Side-chain changes in a nanobody directed at a nuclear transport factor 2 family protein

The target was a nuclear transport factor 2 family protein from Chloroflexota, or possibly one domain of it: MLHKFSTMETVRQFLAAFSEADKSLLDSLLTSHAYLRLRRDIGENVYRMRANVRNALLTERLRWGTGNLDIQDWTVEGSTVTVKFTVREPGRLFFSAQVYVLTLTVHQEKVGAVSLLCGEEQAFPLPSWPVSRPAVAAV

The starting nanobody, numbered sequentially along its chain, was: DVQLQESGGGLVQAGGSLRLSCAASGSILGFFEVGWWRQAPGKEREFVARIFFLWFKNLADSVKGRFTISIDSAENTLALQMNRLKPEDTAVYYCFAKSEGSYWGQGTQVTVSS

Computed backbone of the complex, before any changes:
């Protein structure tokens, strides 16, 4: 119970800090030995240590311009949370939407492992909508 | 075991308003996702509105500008304010909450007469 609430709050703060490009808040939410796997198209970059991870995340955020994070779905397994989101400019939709799949592993209210995948929607199919049926386990 | 109980449904004329509430037996703030779905006669259950991580709100296109979703932490409830109701909004409205498990209320009937 408390562990899940702490994980949820950590993830919420991380998403807010990333979306707002808040350097100070990102630093406070990353462990000193944080690790990021950033995969775009056919390439992958690995960043190690808090400062390098934060800088890589902020550089990716700059690609959004005025776009805002729009959450599409999420899953949780223990202390690991995966969030699928698109980036949307106010007042319009992306036609070839850039889809992000962000995976955060939370350790004691800080993020120690980050995986960020970016690509076209067909490369990251949407998970089943819970809207038309109960949770995936209930069918 | 979490239980969800909807209230506030009823019969209203087109153009009217209703406010739905969902009470939770546990803390509503403990869920990663809370929201409302609805099911009209002969149709599949459809998404209406939700809140992710206590902050990120999402509404179906068909209700944007008319419906507002909120959490009342003092009352430990999830609310759906429904304005400018249309006959097409007639449905059973279900409260939904998710953490590791998913929980549904029993539903409350909303009927909008023309």
């Amino acid at each position: 119970m408390l562990h899940k609430f702490s994980t949820m709050e950590t993830v919420r703060q991380f998403l807010a800090a990333f979306s707002e490009a808040d350097k100070s808040l990102l630093d406070s939410l990353l462990t000193s030995h944080a690790y990021l796997r950033l995969r775009r198209d056919i390439g992958e970059n690995v960043y190690r240590m808090r400062a390098n991870v934060r800088n890589a995340l902020l550089t990716e955020r700059l690609r959004w311009g005025t776009g805002n994070l729009d959450i599409q779905d999420w899953t949780v397994e223990g202390s690991t949370v995966t969030v699928k989101f698109t980036v949307r400019e106010p007042g319009r939709l992306f036609f070839s939407a850039q889809v992000y799949v962000l995976t955060l592993t939370v350790h004691q209210e800080k993020v120690g492992a980050v995986s960020l995948l970016c690509g076209e929607e067909q490369a990251f199919p949407l998970p089943s909508w819970p809207v038309s049926r109960p949770a995936v386990a209930a069918v | 075991d979490v239980q969800l109980q909807e209230s506030g449904g009823g019969l209203v004329q087109a153009g009217g308003s209703l406010r739905l509430s969902c009470a939770a037996s546990g803390s509503i703030l403990g869920f990663f996702e809370v929201g409302w779905w609805r099911q009209a006669p002969g149709k599949e259950r459809e998404f209406v509105a939700r809140i992710f991580f206590l902050w990120f709100k999402n509404l179906a296109d068909s209700v944007k500008g008319r419906f507002t979703i909120s959490i009342d932490s003092a009352e430990n409830t999830l609310a759906l304010q429904m304005n400018r109701l249309k006959p097409e909004d007639t449905a059973v409205y279900y409260c939904f909450a998710k953490s590791e498990g998913s929980y549904w209320g029993q539903g409350t009937q909303v009927t909008v007469s023309s």

All structures, and the direction of every shift in binding, were computed predictions that no measurement confirmed.

The first round combined F32D in CDR1 with L54S in CDR2 and was disfavored by the calculation. Binder Phe32 had rested against target Met8, Trp74, Val76 and Val81, and binder Leu54 against the same methionine. The variant could not be placed reliably. Both changes made hydrophobic contact residues polar, so either could have been responsible.

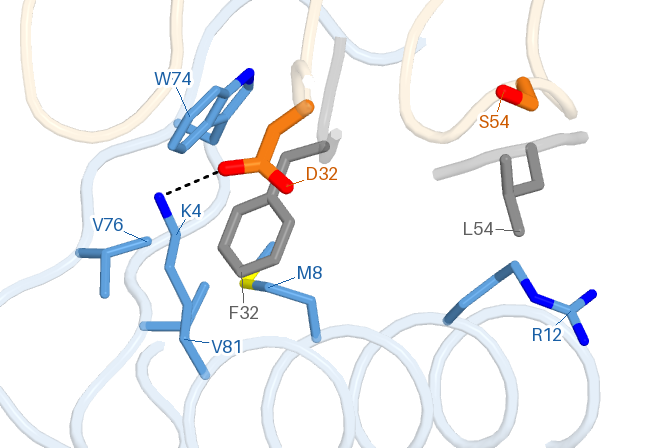
F32D/L54S near target Met8, Trp74, Val76 and Val81, with old side chains gray, new ones orange and target residues blue. These views use one predicted model apiece and draw its polar contacts as dashes; only those that persist from model to model count as bonds in the text.

G30S/F32D, both in CDR1, came out behind the starting design in the prediction. Binder Gly30 had only grazed target Met8, and again no dependable binding geometry emerged. The shared aspartate was the likelier cause, since burying a carboxylate in a hydrophobic patch is costly, although it was never tested alone.

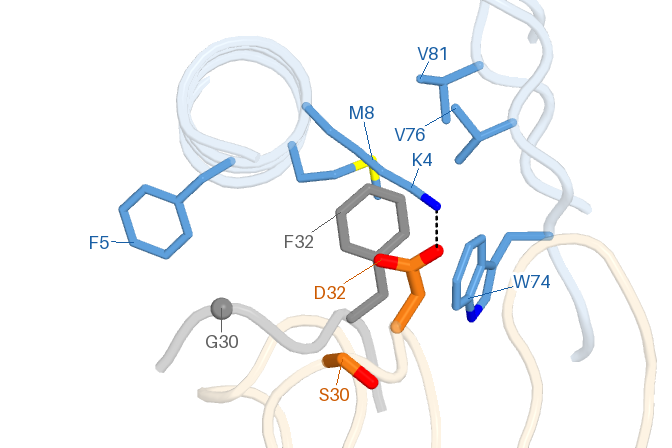
G30S/F32D near target Phe5, Met8, Trp74 and Val76.

F53Y, in CDR2, was expected to reduce affinity. Binder Phe53 had nestled among target Val11, Arg12 and Leu15 on a helix and Ile71, Trp74, Val81 and Val83 on strands. The tyrosine variant had no trustworthy placement, suggesting that this largely nonpolar pocket lacked room or a partner for a hydroxyl.

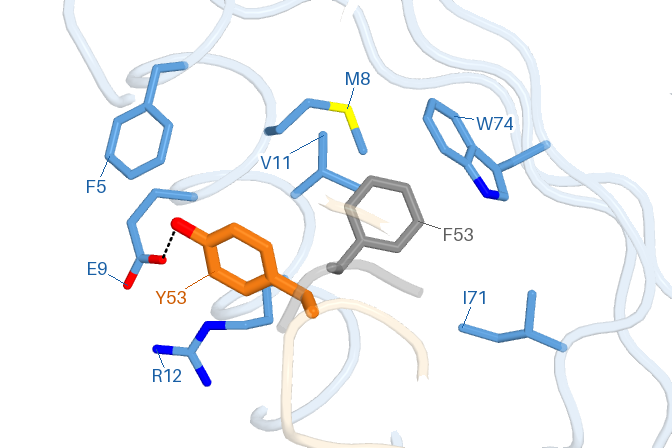
F53Y among target Val11, Arg12, Ile71 and Trp74.

G30S/L54G/S99N, one change in each CDR, came out ahead in the prediction and became the incumbent. Binder Ser30 brushed target Phe5 as well as Met8, Gly54 exchanged the leucine's packing for glancing contact with target Met8 and Arg12, and Asn99 stayed at the fringe of target Trp74 and Val76. Elsewhere, binder framework Arg45 gained a hydrogen bond to the backbone of target Ser132 and leaned on Pro134. The benefit may have been indirect and could not be assigned to one change.

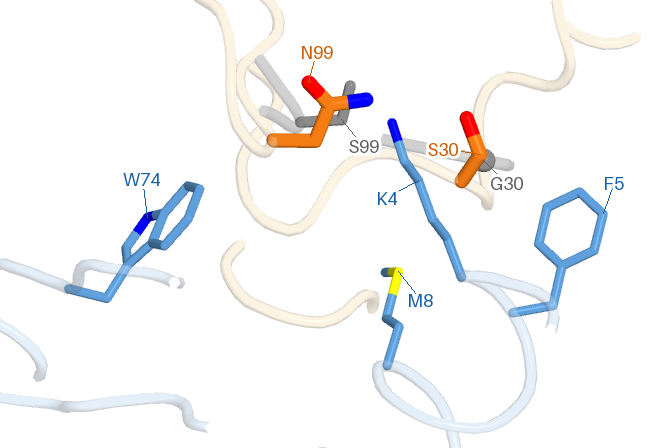
G30S/S99N beside target Lys4, Phe5, Met8 and Trp74.

The calculation strongly disfavored the next change, N58W in CDR2. Binder Asn58 had lain just within reach of target Asp70, and the variant yielded no credible complex. The bulky indole may not have fitted beside that strand.

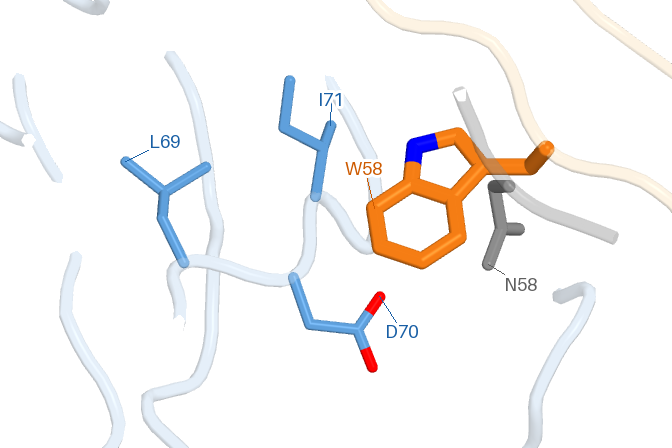
N58W beside target Leu69, Asp70 and Ile71.

F52L, also in CDR2, was expected to enhance affinity and was carried forward. Binder Phe52 had contacted target Ile71 and Trp74, whereas leucine kept only Ile71. Binder Glu100 gained a hydrogen bond to the backbone of target Gly78, while Arg45 lost its bond to target Ser132. The smaller side chain perhaps let the neighboring loops settle more comfortably.

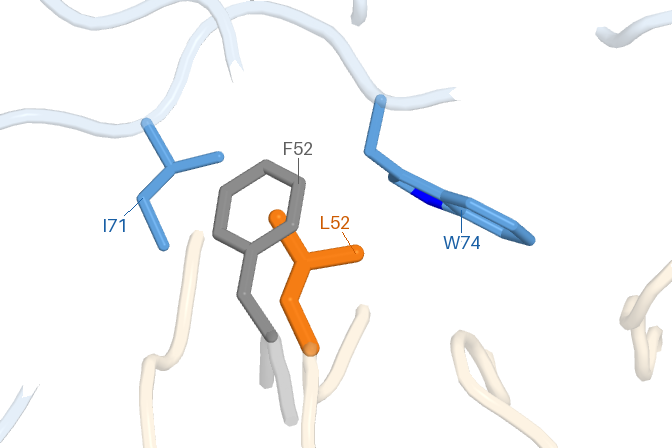
F52L with target Ile71 and Trp74.

G101R, in CDR3, left the prediction essentially unchanged and was not retained in this round. Neither glycine nor arginine made lasting contact with the target, so the added charge presumably faced solvent.

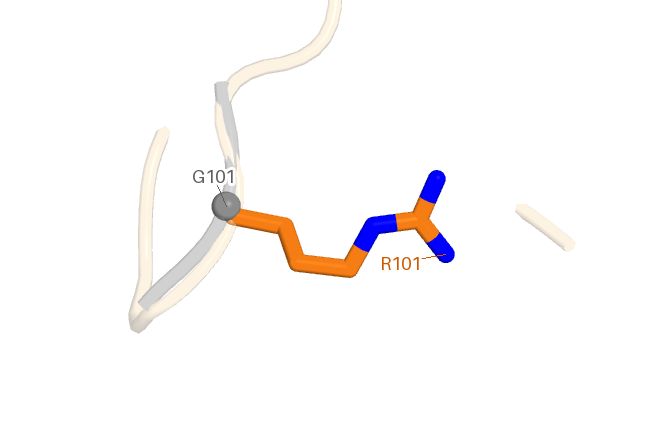
G101R, with no target residue near enough to draw.

L52F/N99D fell behind the incumbent in the prediction. Binder Phe52 regained target Trp74, and Asp99 formed a salt bridge with target Lys4, which the asparagine had only skimmed. The nanobody also shifted on the target. The added contacts brought no net benefit, plausibly because the earlier gain from leucine was undone.

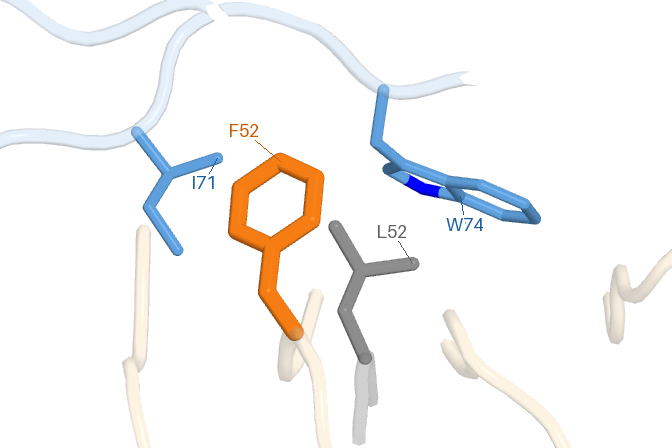
L52F with target Ile71 and Trp74.

F96E/E100F, in CDR3, was disfavored by the calculation. Binder Phe96 had made no persistent target contact, and Glu96 scarcely reached target Arg133. Binder Phe100 lay against target Lys4, Val76 and Gly78, and Ser30 settled onto target Phe5, but the glutamate's hydrogen bond to the Gly78 backbone disappeared. That loss may have outweighed the new packing, though F96E could also have disturbed the nanobody itself.

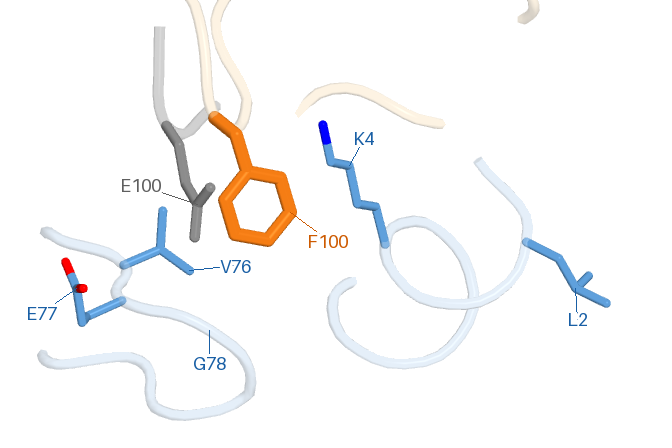
E100F near target Lys4, Val76 and Gly78.

With S30K/F56L, affinity was expected to fall sharply. Binder Lys30 pressed more closely on target Phe5 than serine had. In CDR2, however, Phe56 had spanned target Leu69, Asp70 and Ile71, and leucine reached only Ile71. Reduced coverage of this strand was a plausible cause, although the lysine could not be excluded.

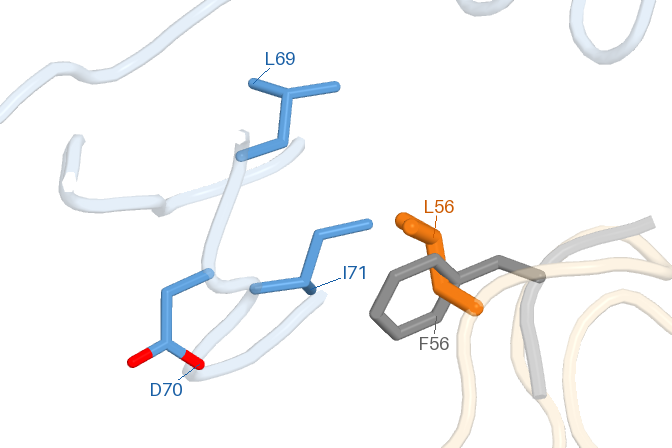
F56L against target Leu69, Asp70 and Ile71.

S102E, in CDR3, came out about level in the prediction, and the incumbent stood. A main-chain hydrogen bond between binder Ser102 and target Ala138 gave way to a bond from Glu102 to the backbone of target Ala135, apparently an even exchange.

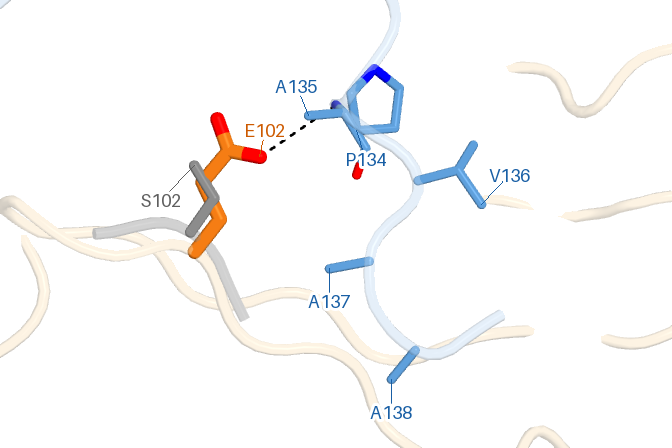
S102E alongside target Pro134 through Ala138.

R50Y, in CDR2, was heavily disfavored by the calculation. Binder Arg50 had donated a hydrogen bond to the backbone of target Ile71 and rested on Trp129. Tyrosine kept the tryptophan contact, and binder Ser30 gained packing against target Phe5, but the hydrogen bond was lost. Packing evidently could not substitute for it.

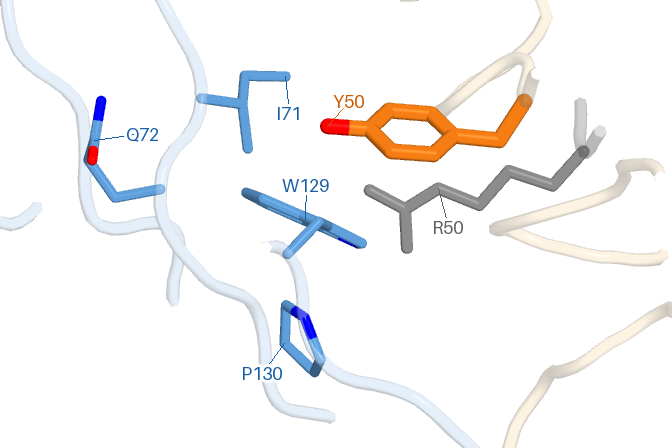
R50Y near target Ile71, Gln72 and Trp129.

R50K, at the same position, finished far behind in the prediction. Lysine preserved the charge but held no stable contact with the target. Together, the two replacements suggested that the site needed the reach and hydrogen-bonding geometry of arginine's guanidinium group.

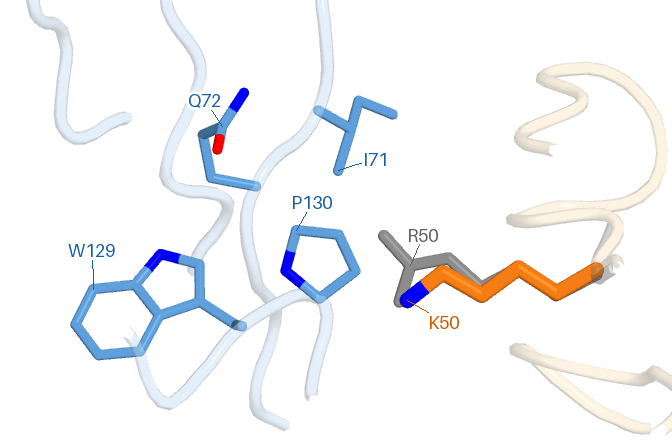
R50K near target Ile71, Gln72 and Trp129.

L52F/G54F/N99T was expected to reduce affinity greatly. Binder Phe52 again met target Trp74, Phe54 found no lasting partner, and Thr99 lost the faint contact with target Lys4. The nanobody moved, with its Lys98 gaining a salt bridge to target Asp73 and a hydrogen bond to the Trp74 backbone, and its Glu100 meeting target Lys4. Meanwhile, binder Phe32 lost target Val76 and Val81, and Phe53 lost target Val11. The added aromatic bulk may have pried these hydrophobic anchors loose.

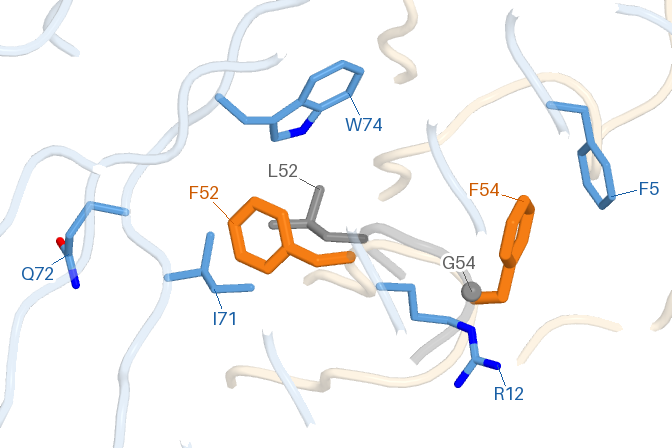
L52F/G54F with target Phe5, Arg12, Ile71 and Trp74.

W55L/G101R was favored by the calculation and became the incumbent. In CDR2, Trp55 had contacted target Arg12, while leucine fitted against both Arg12 and Ala16 on the helix. Binder Arg101 remained free of the target, and Glu100 gained a salt bridge with target Lys4. Because G101R alone had been neutral on the same background, the leucine probably supplied the gain.

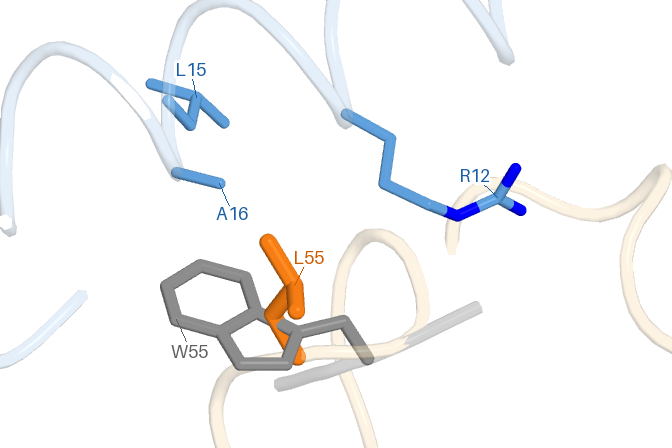
W55L against target Arg12, Leu15 and Ala16.

S30G/E100R came out behind in the prediction. Binder Gly30 gave up a marginal contact with target Phe5. Binder Arg100 still met target Val76 and bonded to the Gly78 backbone, but lost the packing and salt bridge with Lys4. Placing a positive charge near that lysine was the likelier cause, though the changes were not separated.

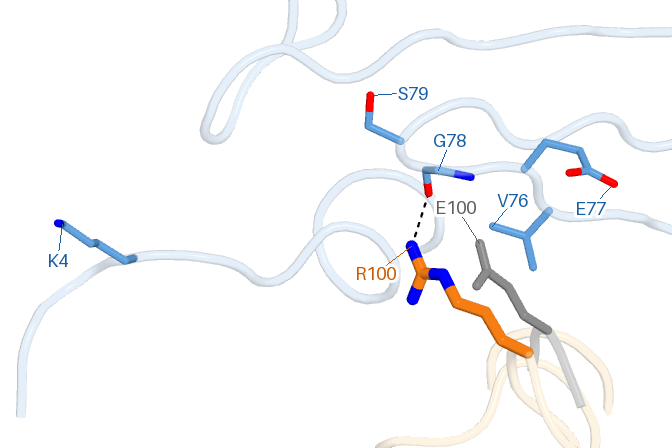
E100R near target Lys4, Val76 and Gly78.

The best design overall carried G30S/F52L/L54G/W55L/S99N/G101R and came out far ahead of the start in the prediction, with a confidently modelled interface: DVQLQESGGGLVQAGGSLRLSCAASGSILSFFEVGWWRQAPGKEREFVARILFGLFKNLADSVKGRFTISIDSAENTLALQMNRLKPEDTAVYYCFAKNERSYWGQGTQVTVSS

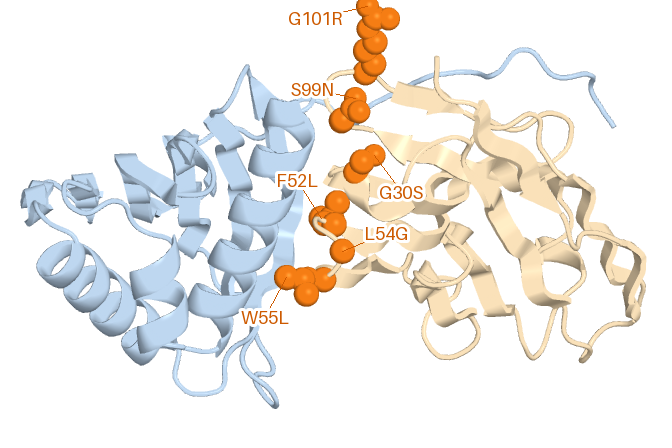
The final complex, with the target pale blue, the binder pale orange and side chains differing from the start as orange spheres.

Taken together, the predictions favored a binder with aromatic, nonpolar anchors: Phe32 against target Met8, Trp74, Val76 and Val81, Phe53 between the helix and strands, and Phe56 over target Leu15, Leu69 and Ile71. Beside these, they preferred leucine to a larger ring at binder positions 52 and 55. They also favored arginine at position 50, bonded to the target backbone at Ile71 or, in the final model, Gln72, and glutamate at position 100, facing target Lys4 and Gly78. Binder Glu33 and Lys98 on target Trp74, Glu44 paired with target Arg133, and Arg45 and Trp104 on target Pro134 completed the modelled interface but were never varied.

The calculations argued against a hydroxyl on the ring at binder position 53, tryptophan at 58, and tyrosine or lysine at 50. Less directly, from combined changes, they argued against aspartate at 32, an aromatic ring at 54, a smaller side chain at 56 and loss of the acid at 100. Positions 101 and 102 tolerated the charged residues tried, and extra contacts brought no predicted advantage when the anchors were displaced.